Nanobody recognition of a helical face on a DUF309 protein

A phenylalanine presents its aromatic ring on a helix of the target, a DUF309 domain-containing protein, amid a largely polar surface. The binder is a nanobody, numbered sequentially along its chain. All structures and effects described here come from computation, and none has been measured.

Target sequence: MYSEAYIDYLVHFHGLRDYFECHEILEEHWKENPRGERKLHWVGLIQVAVGLYHHRRSNFIGADRMISNAIRIITTERNELEKLSIDVDQLLFDLSHEQNLINSKAPYAGFEIPINNNDLLEKCRERCTELGCIYGSFSDLSNDDLVHRHTRRDRTEVLEERKEQYRIRQQKRNG

Starting nanobody: EVQLVESGGGVVQPGGSLRLSCVASRITLSDHIMAWYRQTPGNQRDWLATISSTGRTRYADSVKGRFTVSRDNAKNTVYLQMNSLRPEDTALYYCRDMTYGYWGQGTLVTVSS

A model of the two together, with the target as the first chain:
């Protein structure tokens, strides 16, 4: 059984190519977990989306940081990601290629998360149809709204969320 | 400390073959993605080949069909078999742990008559 947050993540990732929304969806879902229970595999998937967001904007330093962190997390959280029907070997393989593109400052060319469950894919395609998009469509770099989404949004909400995440991390750093 | 140590480099004639080895210490490679790169003086390191933990492989176009990456997890070792070598393959060859970003020190391959 797949959470609605995960289905929404896949739909925004592959249908709308809205990587900022991918980050928001899974960050909210991740924060639902008890403090002593961390589901790091969500952080890995968040970082894939955030890395692609940066790559598409030619922020190669930010992209490299996020994709490198994602590779490490996904490697250690393999079992949880396999429960999400992700072909983890293929994902890591494709992420390492993405990292090479970023390091050579090659332009963004799109990315697919390898899903190996047809029922999940069908649910994602149905949800894309409801949203008016096509699952697996190529990222439209001429769509100014998608590429620059966060520069058009009220930054107050983003800054307040970052402050809350920082505060949560400081509270977890007792030691 | 973690070390990746390449070996097997040397001097070979055009058309020849070499097999490079990359042995890891203080880290177990069995679930890591490993890659080979090369570097000529004054240039960036060029990616050549990648191998996943389960043996899936990908190659740069410049070496596809001539180079083969493989692994032996029991020996904690990754290999690069290089066939049909050309003078432009002359370079310092590195292995890399793509999962954690470690690099080896490199082994020199010279292809000349």

Initially, the nanobody's CDR2 meets target F93 and the nearby acids D87, D89 and D94. CDR1 touches target L92, CDR3 reaches R72, T75 and S96, and the framework contacts N100. Each candidate is made from the template, the best design so far, and compared with it.

The first candidate, I51->P in CDR2, has far lower predicted affinity. I51 has no steady contact with the target, yet the mutant cannot be placed with confidence. Proline removes a backbone NH and restricts the chain, so it may distort the strand supporting the neighboring contact residues.

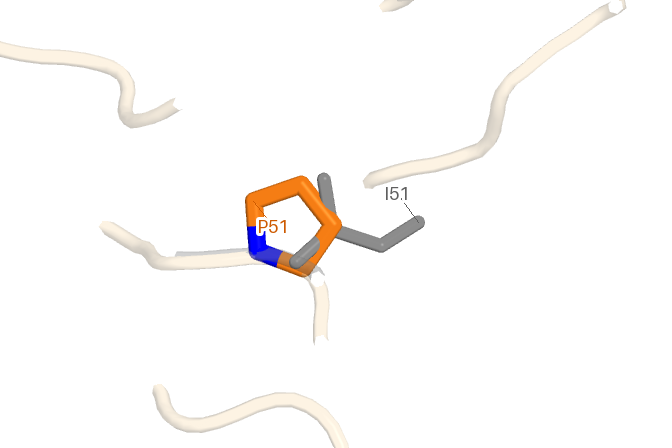
I51->P laid onto the earlier pose, with the old side chain gray, the new orange, and no target residue (blue in the close-ups) near enough to draw. Each close-up shows one of several predicted models, with close polar atoms joined by dashes; some don't hold up in repeat predictions, and the text doesn't count them.

Combining I33->L in CDR1 with R58->P in CDR2 brings a large predicted gain. Isoleucine lies against target L92; leucine, branching farther from the backbone, reaches F93 as well. Proline still touches F93 but gives up arginine's hydrogen bond to that residue's backbone, its contact with target H97 and its salt bridge to D94. Elsewhere, binder Q44 meets target S104, S52 and R56 settle against target D89, and packing by W47 on target N100 and R56 on Q90 lapses. A closer nonpolar fit may outweigh the lost polar bonds, though neither mutation can be credited alone. Both enter the template.

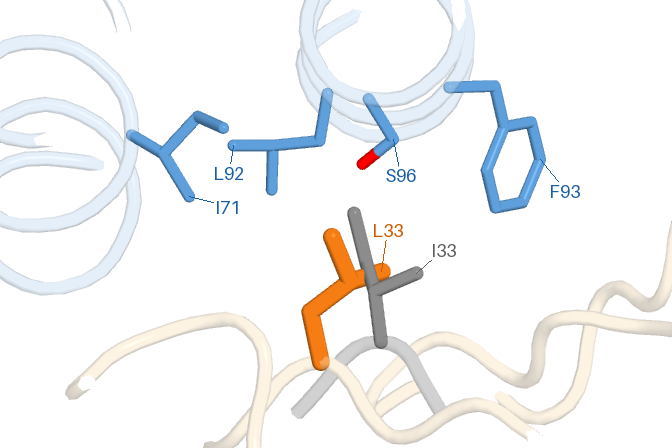
I33->L beside target I71, L92, F93 and S96.

Y100->F in CDR3 is computed to be strongly unfavorable. The tyrosine rests against target R72, whereas the phenylalanine variant has no reliable placement. Only a hydroxyl is removed, and the tyrosine's packing contact does not explain why it matters so much.

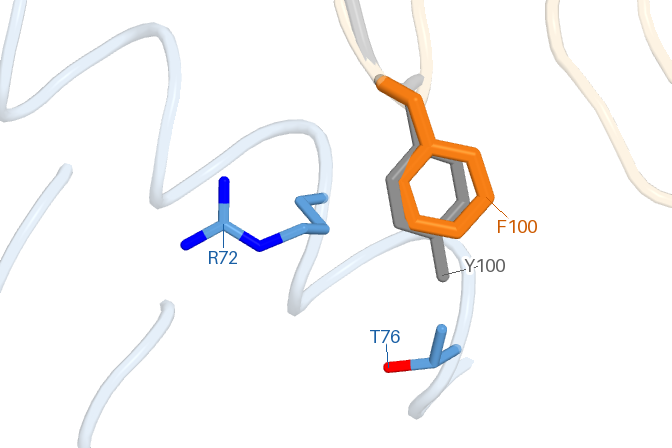
Y100->F laid onto the earlier pose, near target R72 and T76.

With D31->I in CDR1 and S52->T in CDR2, predicted affinity is much lower. D31 only grazes target T75, while S52 hydrogen-bonds to target D89 and lies against F93. The modelled complex becomes uncertain, leaving no contacts to show which branched side chain is responsible.

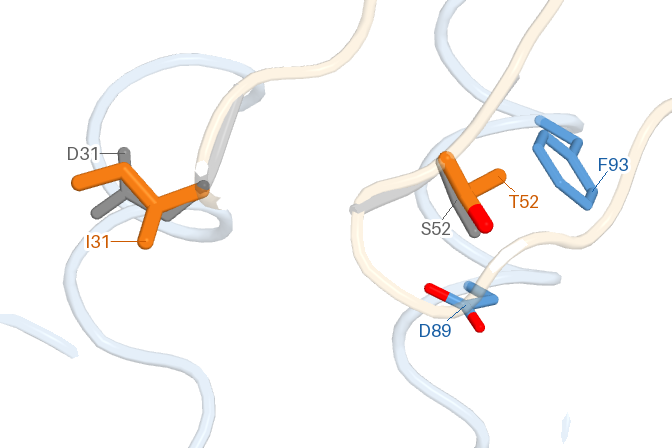
S52->T and D31->I laid onto the earlier pose, with target D89 and F93.

For G101->Q in CDR3, the predicted gain is large. Glycine makes no lasting contact, but glutamine lies against target S68 and hydrogen-bonds to target Q99. Its length and amide tip appear well suited to bridging to this unused polar patch. Q101 joins the template.

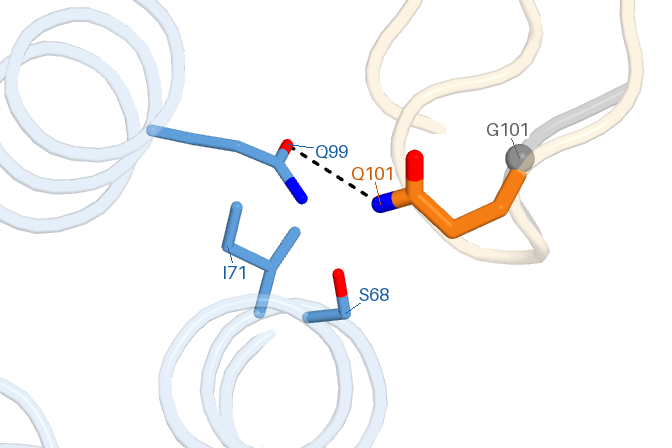
G101->Q among target S68, I71 and Q99.

L33->S in CDR1 together with S52->N in CDR2 produces a large predicted loss. No dependable arrangement of the complex emerges. Serine would remove much of leucine's nonpolar cover over target L92 and F93, and asparagine could disturb the short hydrogen bond to D89; either might account for the result.

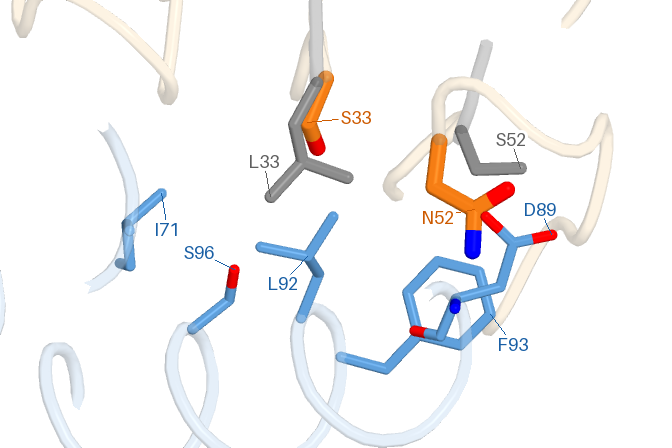
L33->S and S52->N laid onto the earlier pose, with target I71, D89, L92, F93 and S96.

The CDR2 pair S52->T and P58->R is computed to be favorable. Threonine preserves serine's hydrogen bond to target D89 and its packing against D89 and F93, while adding a methyl group. The restored arginine touches F93 and now hydrogen-bonds to target Q90, although binder L33 slips off F93. The new bond may contribute, but the two mutations are not separated. Both are carried forward. Threonine evidently fits here, which casts suspicion on D31->I in the earlier pair, albeit on a different template.

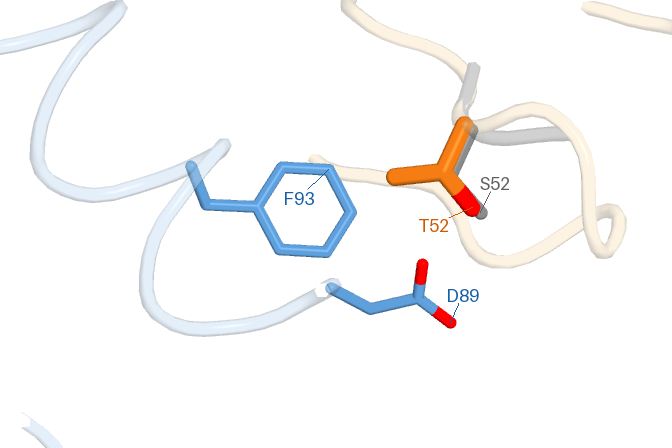
S52->T next to target D89 and F93.

Predicted affinity is far lower for D31->Y in CDR1 with M98->L in CDR3. In the template, D31 skims target T75 and M98 rests on target S96; the mutant's position is unresolved. Replacing a flexible methionine with a branched leucine could spoil the fit, as could exchanging the small acid for a ring.

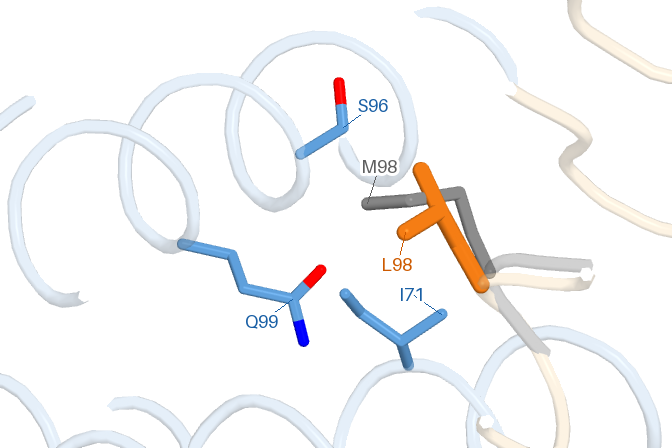
M98->L near target I71, S96 and Q99.

L33->F in CDR1 and T99->S in CDR3 together give a large predicted loss. Leucine sits against target L92, and threonine touches target R72 and T75, hydrogen-bonding to the latter. With the mutant not reliably placed, crowding by the ring and loss of threonine's methyl are both plausible causes.

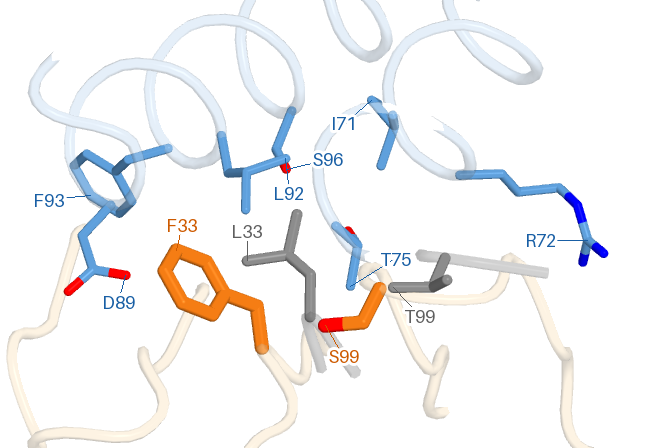
L33->F and T99->S with target I71, R72, T75, D89, L92, F93 and S96.

S53->D in CDR2 leaves predicted affinity about the same. Serine's hydrogen bond to target R78 becomes a salt bridge, but the new carboxylate also approaches target D89. Binder T54 shifts its packing from D89 to R78, T99 loses its bond to target T75, and binder R96 gains one to target N103. Attraction and repulsion seem to cancel, and the template stands.

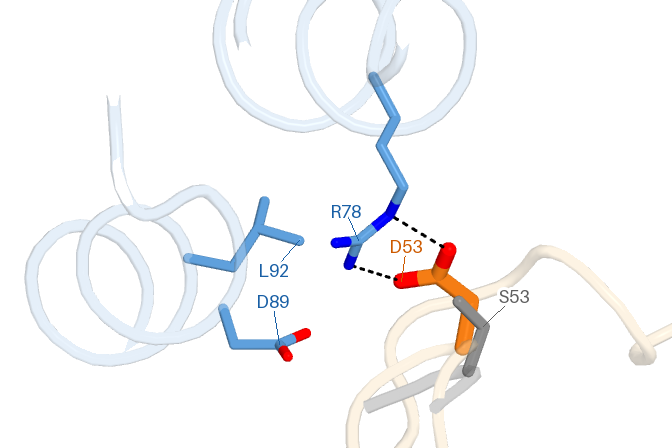
S53->D with target R78, D89 and L92.

A candidate carrying S53->Y in CDR2 and Y100->K in CDR3 is computed to be highly unfavorable. Y53 trades the hydrogen bond to target R78 for packing against it and a bond to target E82. K100 hardly reaches target R72, where the ring had rested. Lysine is a poor partner for a like-charged arginine and is the likelier cause, given the earlier sensitivity of this position.

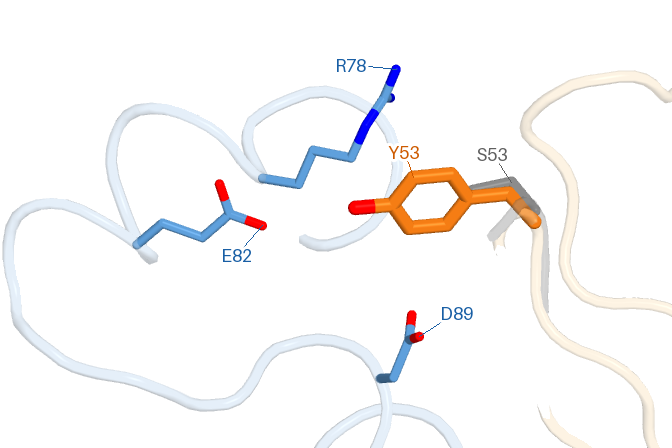
S53->Y with target R78, E82 and D89.

T52->M with T54->S, both in CDR2, makes predicted affinity much lower. Methionine touches target D89, F93 and now L92, but cannot supply threonine's hydrogen bond to D89. S54 retains its own bond to D89 while losing the packing. Binder L33 also leaves L92, and the bonds from S53 to target R78 and T99 to target T75 disappear. The longer side chain may be displacing its neighbors.

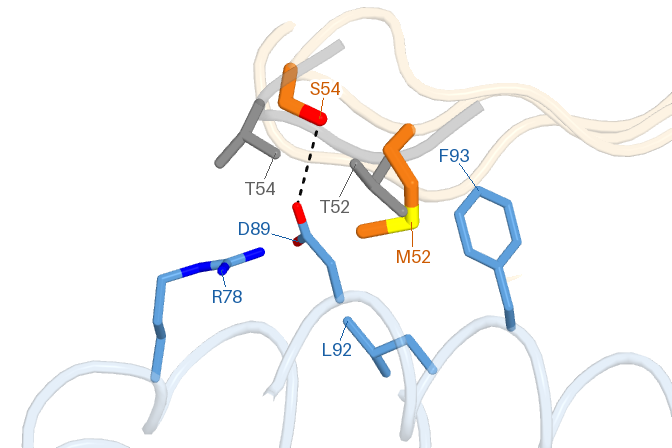
T52->M and T54->S with target R78, D89, L92 and F93.

R58->S in CDR2 plus T99->V in CDR3 results in a predicted loss. Serine still touches target F93 but makes no bond to Q90. Valine, shaped like threonine, keeps the packing on target R72 and T75 but lacks the hydroxyl that bonds to T75. Binder T52 also loses its bond to target D89. With the packing preserved, the missing hydrogen bonds are the probable cost.

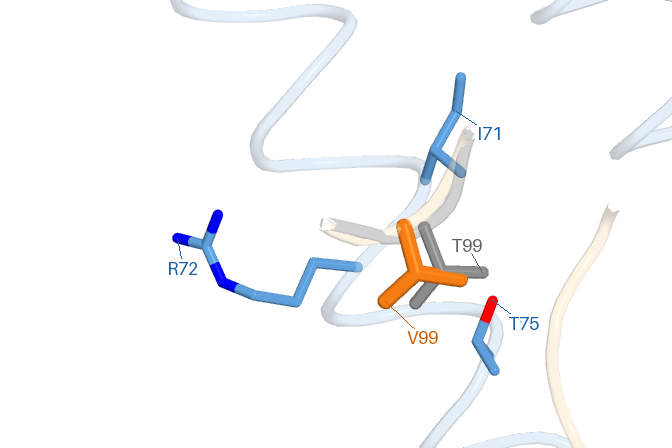
T99->V beside target I71, R72 and T75.

T50->H in CDR2 is computed to be very unfavorable. Threonine lies directly against target F93, and with histidine no convincing complex is obtained. The imidazole is probably too bulky for the space beside the target's ring.

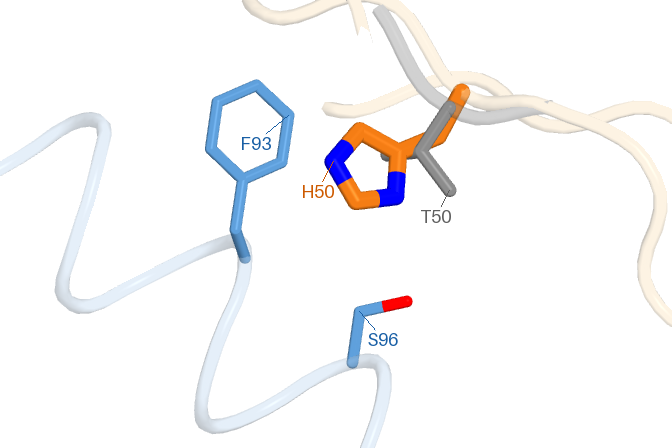
T50->H laid onto the earlier pose, near target F93 and S96.

After T54->R in CDR2, predicted affinity is essentially unchanged. Threonine touches and hydrogen-bonds to target D89. Arginine instead forms a salt bridge with target E82 while lying against the like-charged R78. The new attraction apparently just offsets that repulsion and the lost contact, so T54 stays.

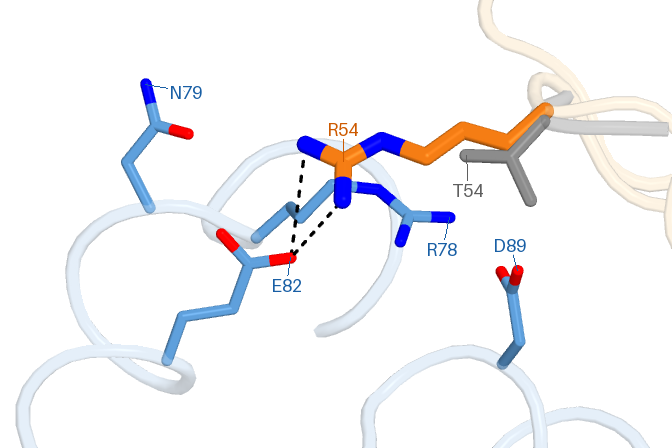
T54->R among target R78, N79, E82 and D89.

The best design carries I33->L, S52->T and G101->Q, with arginine back at position 58. Its predicted affinity is far higher than that of the starting nanobody, and its interface is modelled with confidence.

Final nanobody: EVQLVESGGGVVQPGGSLRLSCVASRITLSDHLMAWYRQTPGNQRDWLATITSTGRTRYADSVKGRFTVSRDNAKNTVYLQMNSLRPEDTALYYCRDMTYQYWGQGTLVTVSS

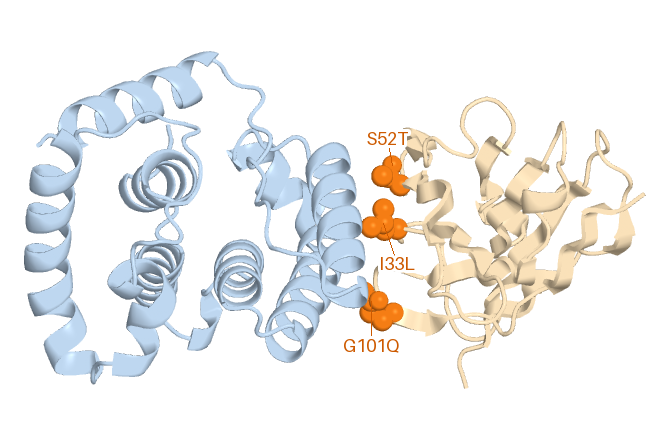
The final complex, with the target pale blue, the binder pale orange and the side chains that differ from the start as orange spheres.

On this target, the predictions favor a close fit around L92 and F93, with leucine at binder position 33, compact threonine at 50 and arginine at 58, which also reaches target Q90. The target's acids D87 and D89 are served by binder R56, with small hydroxyl side chains at 52 and 54 bonding to D89. In CDR3, the favored arrangement is methionine at 98 against target S96, threonine at 99 bonding to T75, tyrosine at 100 against R72, and glutamine at 101 reaching S68 and Q99. Framework Y37, W47 and Q44 cover target N100 and S104.

The clearest changes to avoid are proline at binder position 51, histidine at 50 and phenylalanine at 100. Paired mutations also argue, less directly, against replacing D31, greatly changing the size of L33 or lengthening T52. New charges at 53 or 54 offer no predicted gain, probably because the target's R78 lies so near its acids that a salt bridge comes with a repulsion.